# A minibinder for a DUF4442 domain-containing protein

The target was a DUF4442 domain-containing protein from Solirubrobacterales.

Target sequence: MADLEPLRAGLEQAVPFNQHLGLVIEEVALGRGVVRLPDDEQLRNHTGSQHASALFAAGQAASAAAIAAAFVDQLPHLELLPQDSQINYNKVSRGPILATGVLGSDPEALLDELSRAGCVEFTVDVSLVDGAKDTVATLTVRWLVRHAQEK

Starting binder sequence: DEEESEEDEEEDREYLARLMRMFAPFFRAVYRRLARRPGMSPEEIREKMAKLARIFFELARELLRRRRRRRRQ

Modelled complex:
Amino acid sequence: MADLEPLRAGLEQAVPFNQHLGLVIEEVALGRGVVRLPDDEQLRNHTGSQHASALFAAGQAASAAAIAAAFVDQLPHLELLPQDSQINYNKVSRGPILATGVLGSDPEALLDELSRAGCVEFTVDVSLVDGAKDTVATLTVRWLVRHAQEK
Amino acid sequence: DEEESEEDEEEDREYLARLMRMFAPFFRAVYRRLARRPGMSPEEIREKMAKLARIFFELARELLRRRRRRRRQ
């Protein structure tokens, strides 16, 4: 955890859209990322719940946080590209949201495939939980990670 | 345990250069957003950019440390 703090901080501060939303990266660990979406009036819809697009953005950030440590040592040589996402909005959300992304694949297996094939595809599952501890949305993100082109 | 060769130092410099190239677009994107915000003073922009630079510096240090540890193993 302590040796991943610079990665967590970098991910949190480097993306202007995420900064605009006030997203806080609570955790970056191997295969797991946690992002908090604040309860900000500007992000609420007309009924007082979190806007669906803000939920999506928090989930996407959590998925990126979930994979960052697995690829951290090769980042300057890689492209990490979301390919598609599926989100389900299960319940009306209120208050701050905690988005938890989990990489289901073994990081070593992903790195082996990346080395062997030059690219690897996999999914990350994200649960979004509100202040009442209800799961208000679920998201799956399919990622492509590949070697970057030589300049 | 901490000895380095000239070849290892060259590799470290090249790795750091790649990290800086990776960070540069993020740094520029943050600057552009701050520079366009109404009410943002030049001093505020410099302060926020300095904070980001320190974060990237610490990340680069950690990644280089991890690379050196892997080299010894």

All structures and binding outcomes here were computed rather than measured, and may be mistaken.

## The surface around target Pro76 and Ala14

Trial 1 made the swap M22S in helix 1 of the starting design, the first baseline. Met22 had rested against target Leu75 and Pro76. The variant ranked far lower and could not be placed reliably on the target. Serine was probably too short and polar to cover that hydrophobic patch.

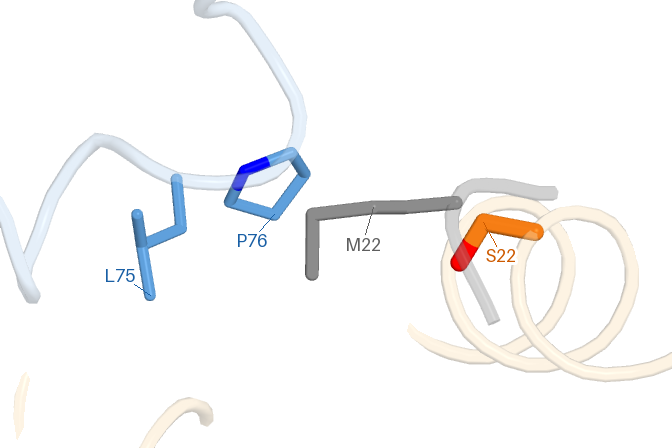
M22S beside target Leu75 and Pro76, with the old side chain in gray, the new one in orange and target residues in blue. Throughout, dashed lines are the polar contacts of just the one model drawn; the text goes by what most predictions agree on, which may be fewer bonds.

Trial 2, Y15W, replaced a helix 1 tyrosine that touched target Pro76 and hydrogen-bonded to the backbone of Asp73. It ranked far lower, with no dependable binding mode. Tryptophan lacks the hydroxyl, and its wider ring may not have fitted.

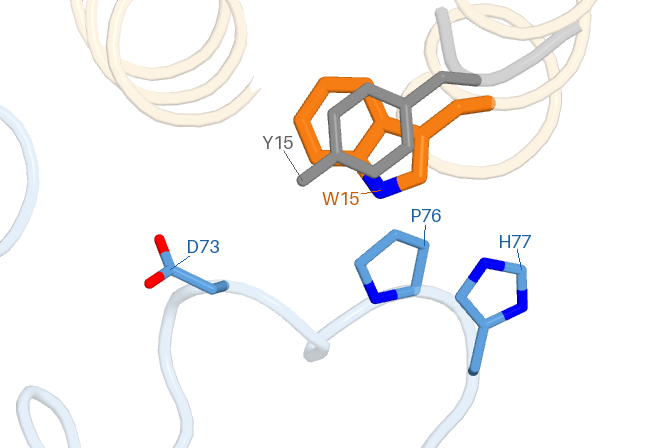
Y15W with target Asp73, Pro76 and His77.

In trial 3, F26Y/L59I changed helix 1 where it met target Ala14 and helix 2 where it met target Pro6 and Leu7. The pair ranked far below the baseline, and its placement was uncertain. Burying a hydroxyl or moving a branch closer to the backbone could each have disturbed the nonpolar fit.

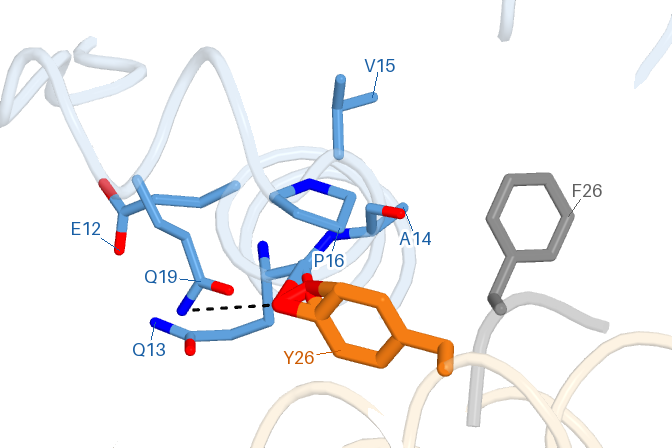
F26Y with target Glu12 through Pro16 and Gln19.

Trial 4 tested F26W alone, enlarging the ring that lay on target Ala14. This ranked lower. Trp26 still reached Ala14, but binder Val30 lost target Pro16, suggesting that the extra bulk pushed the neighboring turn away.

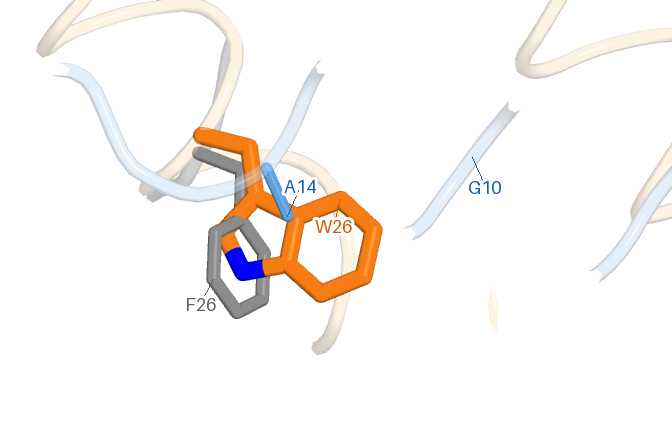
F26W near target Gly10 and Ala14.

Trial 5 combined R18E/E58D. Arg18 in helix 1 had lain against target His77 and hydrogen-bonded to it and to the Pro76 backbone, while Glu58 in helix 2 only grazed target Pro6. The design ranked far lower. Glu18 touched Pro76 but made neither hydrogen bond, and Asp58 stayed marginal. Binder Val30 and Arg33 lost target Pro16, although binder Phe56 gained target Gly10 and binder Arg70 hydrogen-bonded to the target's Asp73 backbone. Losing Arg18's hydrogen bonds was a plausible cause, but neither swap was tested alone.

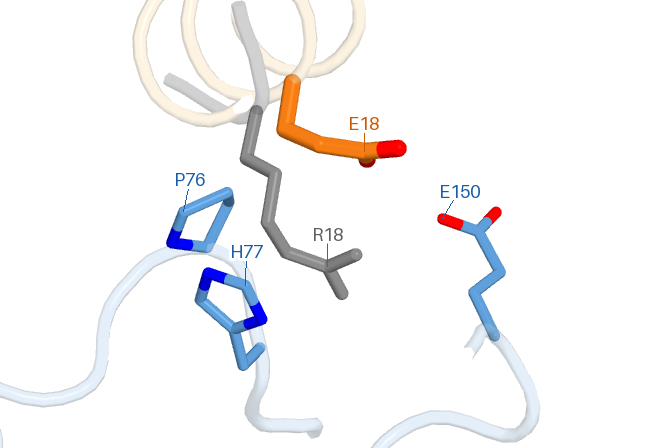
R18E with target Pro76, His77 and Glu150.

Trial 6, Y15F/R66V, altered two partners of target Asp73: Tyr15 bonded to its backbone, and Arg66 in helix 2 formed a salt bridge with it. The result ranked far lower, without a trustworthy model of the complex. Neither new side chain could supply those polar interactions, and either loss may have mattered.

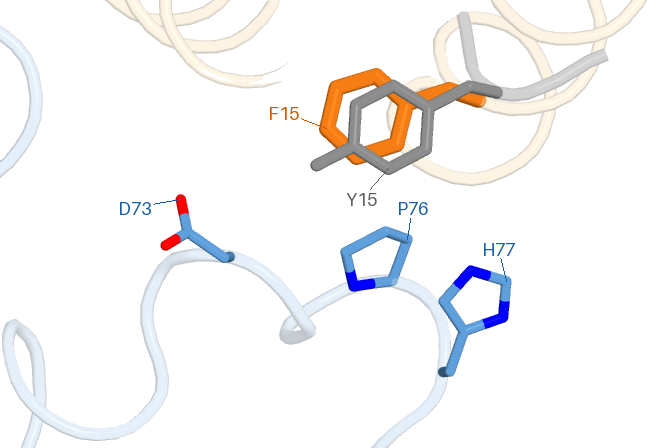
Y15F overlaid on the earlier design's pose, with target Asp73, Pro76 and His77.

## The target's N-terminal stretch, Asp3 to Pro16

Trial 7 introduced E62M in helix 2, where Glu62 had sat against the similarly charged target Asp3. It ranked higher and became the baseline. Met62 settled against target Pro6, as did binder Glu58. Relief of charge repulsion was the likely benefit, perhaps helped by the new nonpolar contact.

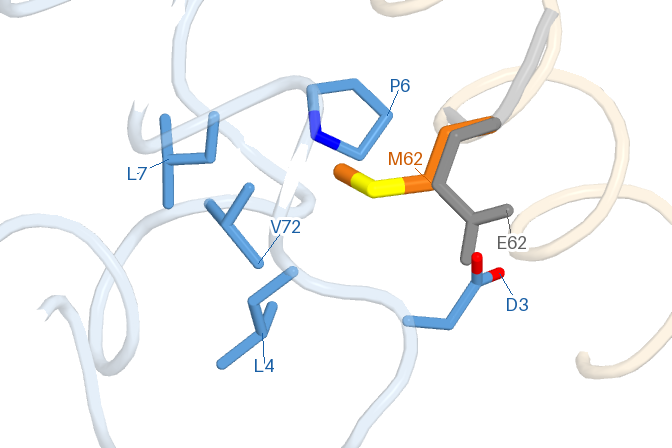
E62M among target Asp3, Leu4, Pro6, Leu7 and Val72.

Trial 8, A29N, changed a helix 1 alanine that just brushed target Pro16. The variant ranked about level with the baseline and was not kept. Asn29 found no lasting partner. Binder Phe26 and Phe56 picked up target Gln13 and Gly10, respectively, while binder Met22 lost target Leu75. Position 29 appeared to contribute little.

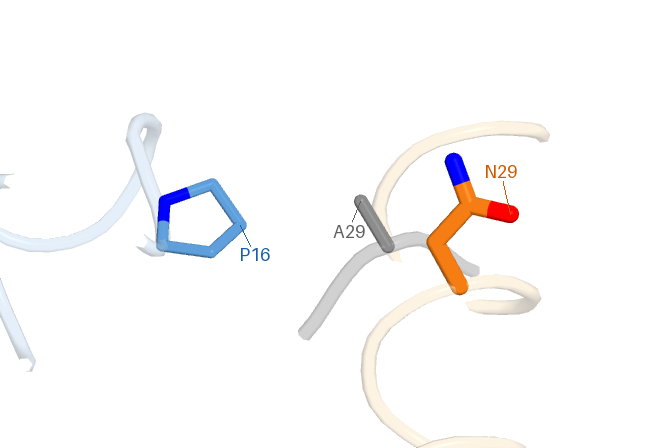
A29N near target Pro16.

Trial 9 made L59Y/R70Q in helix 2. Leu59 had covered target Pro6 and Leu7, and Arg70 had formed a salt bridge with target Asp73. Together the swaps ranked far lower, leaving the binder's position unresolved. Tyrosine may have crowded the leucine's site, and neutral glutamine could not preserve the charge pair.

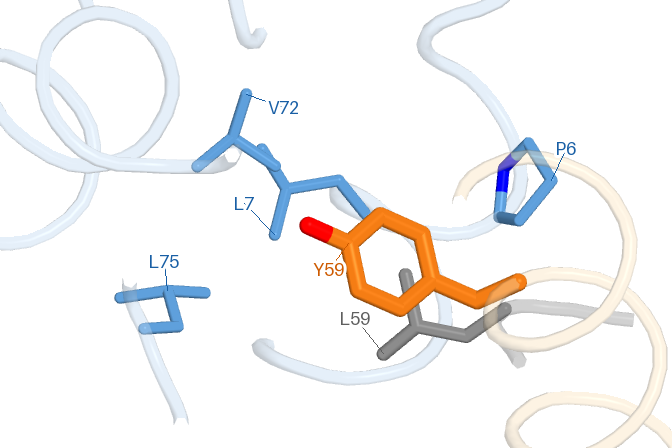
L59Y overlaid on the earlier design's pose, with target Pro6, Leu7, Val72 and Leu75.

In trial 10, I55L/L59F changed the same leucine along with Ile55, a turn away, which touched target Ala9 and Gln13. This design ranked lower. Leu55 kept only Gln13, while Phe59 retained target Pro6 and Leu7. Helix 2 gained contacts, including a salt bridge from binder Arg69 to target Asp3, but binder Tyr15 and Arg18 lost their hold on target Pro76. The new shapes may have shifted the binder at the expense of helix 1.

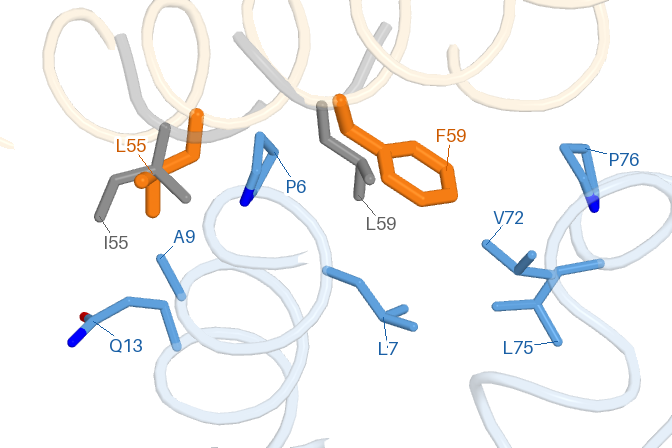
I55L/L59F with target Pro6, Leu7, Ala9, Gln13, Val72, Leu75 and Pro76.

Trial 11, M62Y, replaced the methionine lying on target Pro6. It ranked lower, so Met62 stayed. Tyr62 touched target Asp3 and Pro6 and hydrogen-bonded to the Asp3 backbone, but binder Glu58 lost Pro6 and binder Leu63 lost target Val72. The ring seemed to cost its neighbors more than the new bond returned.

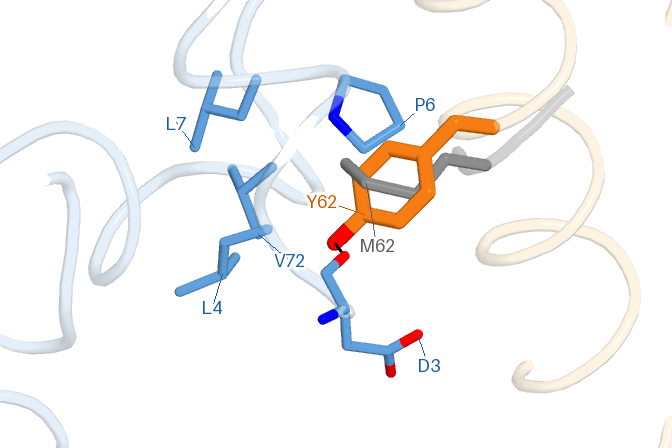
M62Y among target Asp3, Leu4, Pro6, Leu7 and Val72.

Trial 12 paired P25R/K51E. Pro25 in helix 1 had no persistent target contact, and Lys51 in helix 2 only skimmed target Gln13. The pair ranked higher and was carried forward. Neither new residue engaged the target steadily. Binder Leu52 gained target Ala14, while binder Arg18 and Met22 lost their packing against target Pro76. These contacts did not explain the gain, though removing a proline may have steadied helix 1.

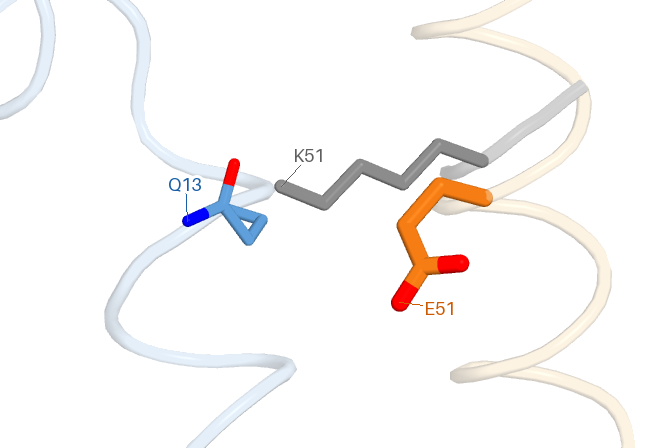
K51E near target Gln13.

Trial 13, E58A/L59G, shortened two side chains that touched target Pro6, with Leu59 also reaching target Leu7. It ranked far lower, and no convincing complex emerged. Glycine probably left a gap and loosened the helix, although the loss of Glu58 could have contributed.

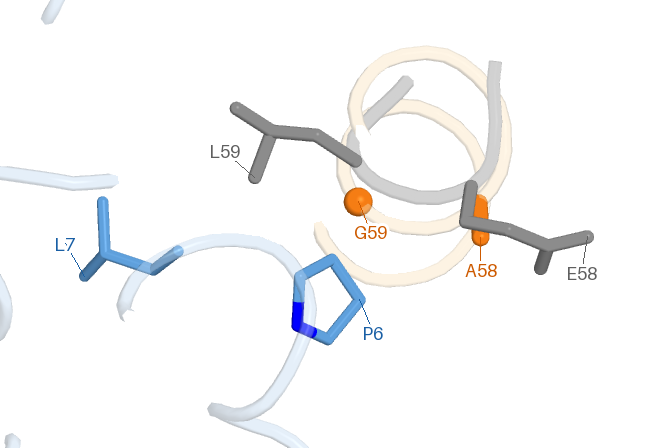
E58A/L59G overlaid on the earlier design's pose, with target Pro6 and Leu7.

## The rim near target His20, Pro6 and Pro16

Trial 14 made R33D/M62V. Arg33 in helix 1 had leaned on target Pro16, and Met62 by then touched target Leu4 and Pro6. The variant ranked higher and took over as the baseline. Asp33 kept Pro16 and added packing and a hydrogen bond with target His20. Val62 scarcely reached target Asp3 and Pro6, while binder Ile55 gained Pro6. The His20 bond may have helped, and valine still avoided repelling Asp3, but the credit could not be divided.

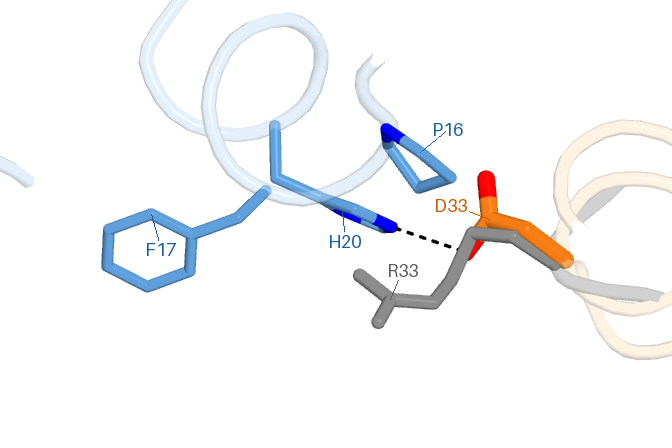
R33D with target Pro16, Phe17 and His20.

Trial 15, E58I/R70H, replaced the glutamate on target Pro6 and an arginine paired with target Asp73. This combination ranked far lower and had no reliable placement. Histidine, shorter and mostly neutral, would probably have lost the salt bridge, and isoleucine may also have fitted poorly.

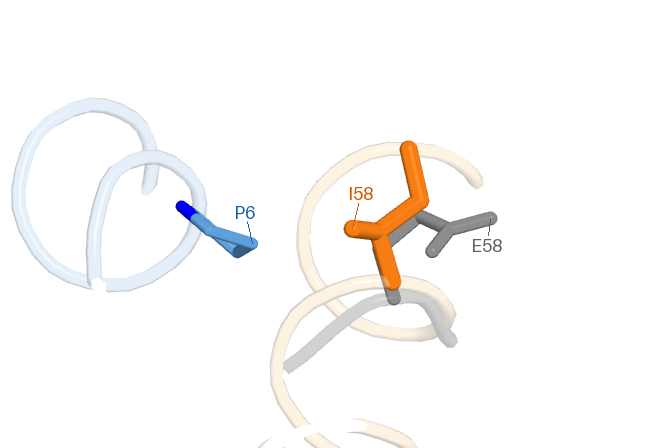
E58I overlaid on the earlier design's pose, beside target Pro6.

In trial 16, I55E/R66V changed the isoleucine spanning target Pro6, Ala9 and Gln13 and the other arginine paired with target Asp73. It ranked far below the baseline, with the complex poorly defined. Charge on a largely nonpolar patch or a missing salt bridge could have been responsible. R66V had also appeared in trial 6, but was never tested alone.

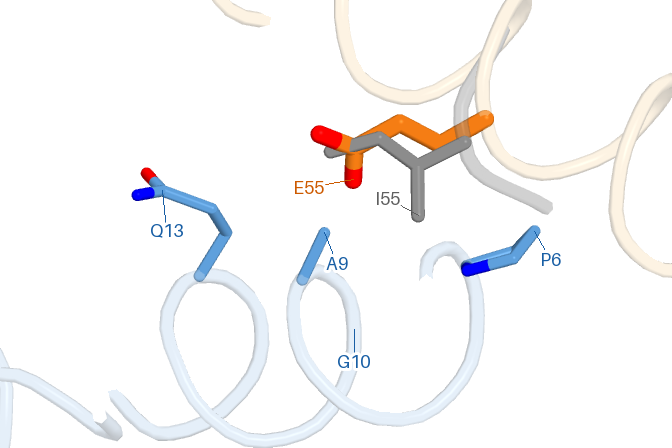
I55E overlaid on the earlier design's pose, with target Pro6, Ala9, Gly10 and Gln13.

Trial 17 tried R37S/E58F. Arg37, in a binder loop, had lightly touched target Gln19 and His20, while Glu58 lay against target Pro6. The design ranked far lower, and its binding mode was uncertain. Phenylalanine may have been too bulky beside Pro6, or the loop may have changed, but no contacts were available to decide.

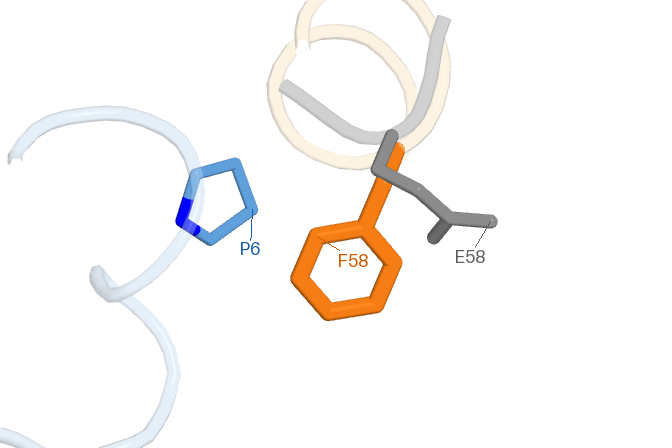
E58F overlaid on the earlier design's pose, beside target Pro6.

Trial 18, A29V, enlarged the alanine at the edge of target Pro16. Its rank was essentially unchanged, and the baseline kept Ala29. Val29 did pack against Pro16, but as with asparagine, the position seemed too peripheral to matter much.

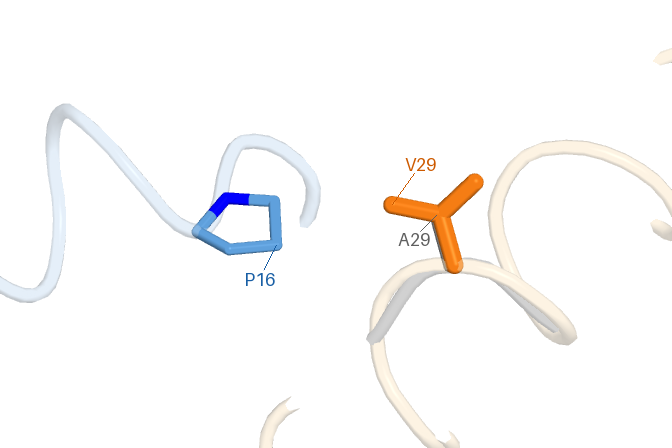
A29V near target Pro16.

## The whole interface

The best design came from trial 14 and carried P25R/R33D/K51E/E62V relative to the start. It ranked far higher than the starting design, and its interface was predicted with confidence.

Final binder sequence: DEEESEEDEEEDREYLARLMRMFARFFRAVYRDLARRPGMSPEEIREKMAELARIFFELARVLLRRRRRRRRQ

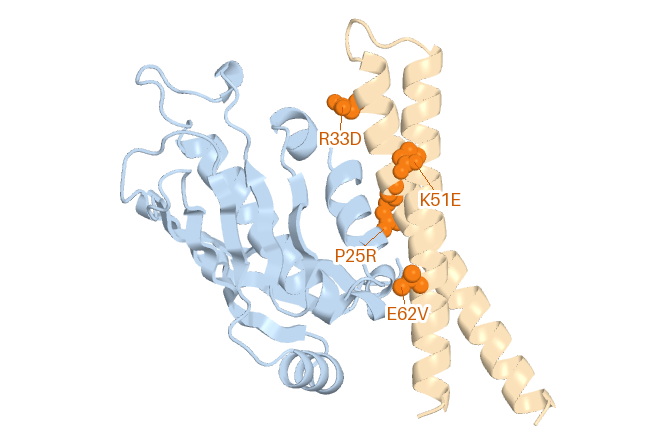
The final complex, with the target in pale blue, the binder in pale orange and side chains that differ from the start as orange spheres.

The predictions favored a closely fitted nonpolar center: binder Met22 on target Leu75, Phe26 on target Ala14, Ile55 along target Pro6, Ala9 and Gln13, and Leu59 on target Pro6 and Leu7. Binder Leu19, Val30, Leu52, Phe56 and Leu63 completed this surface but were never varied. Serine at 22 and tryptophan at 26 were disfavored, as was every design that replaced Ile55 or Leu59, though those all carried a second swap.

Around that center, the predictions favored matched polar partners. Binder Tyr15 and Arg18 hydrogen-bonded to the target backbone at Asp73 and Pro76, and Arg18 also reached target His77 and Glu150. Binder Arg66 and Arg70 supplied positive charge to target Asp73, and binder Asp33 bonded to target His20.

Near target Asp3, the predictions favored an uncharged, nonaromatic side chain at binder position 62, such as methionine or valine. Position 29 tolerated both swaps tried. The changes to avoid, on this computed evidence, were placing an acid against target Asp3, adding bulky rings that disturb neighboring contacts, and stripping polar partners from the target's Asp73 to His77 segment.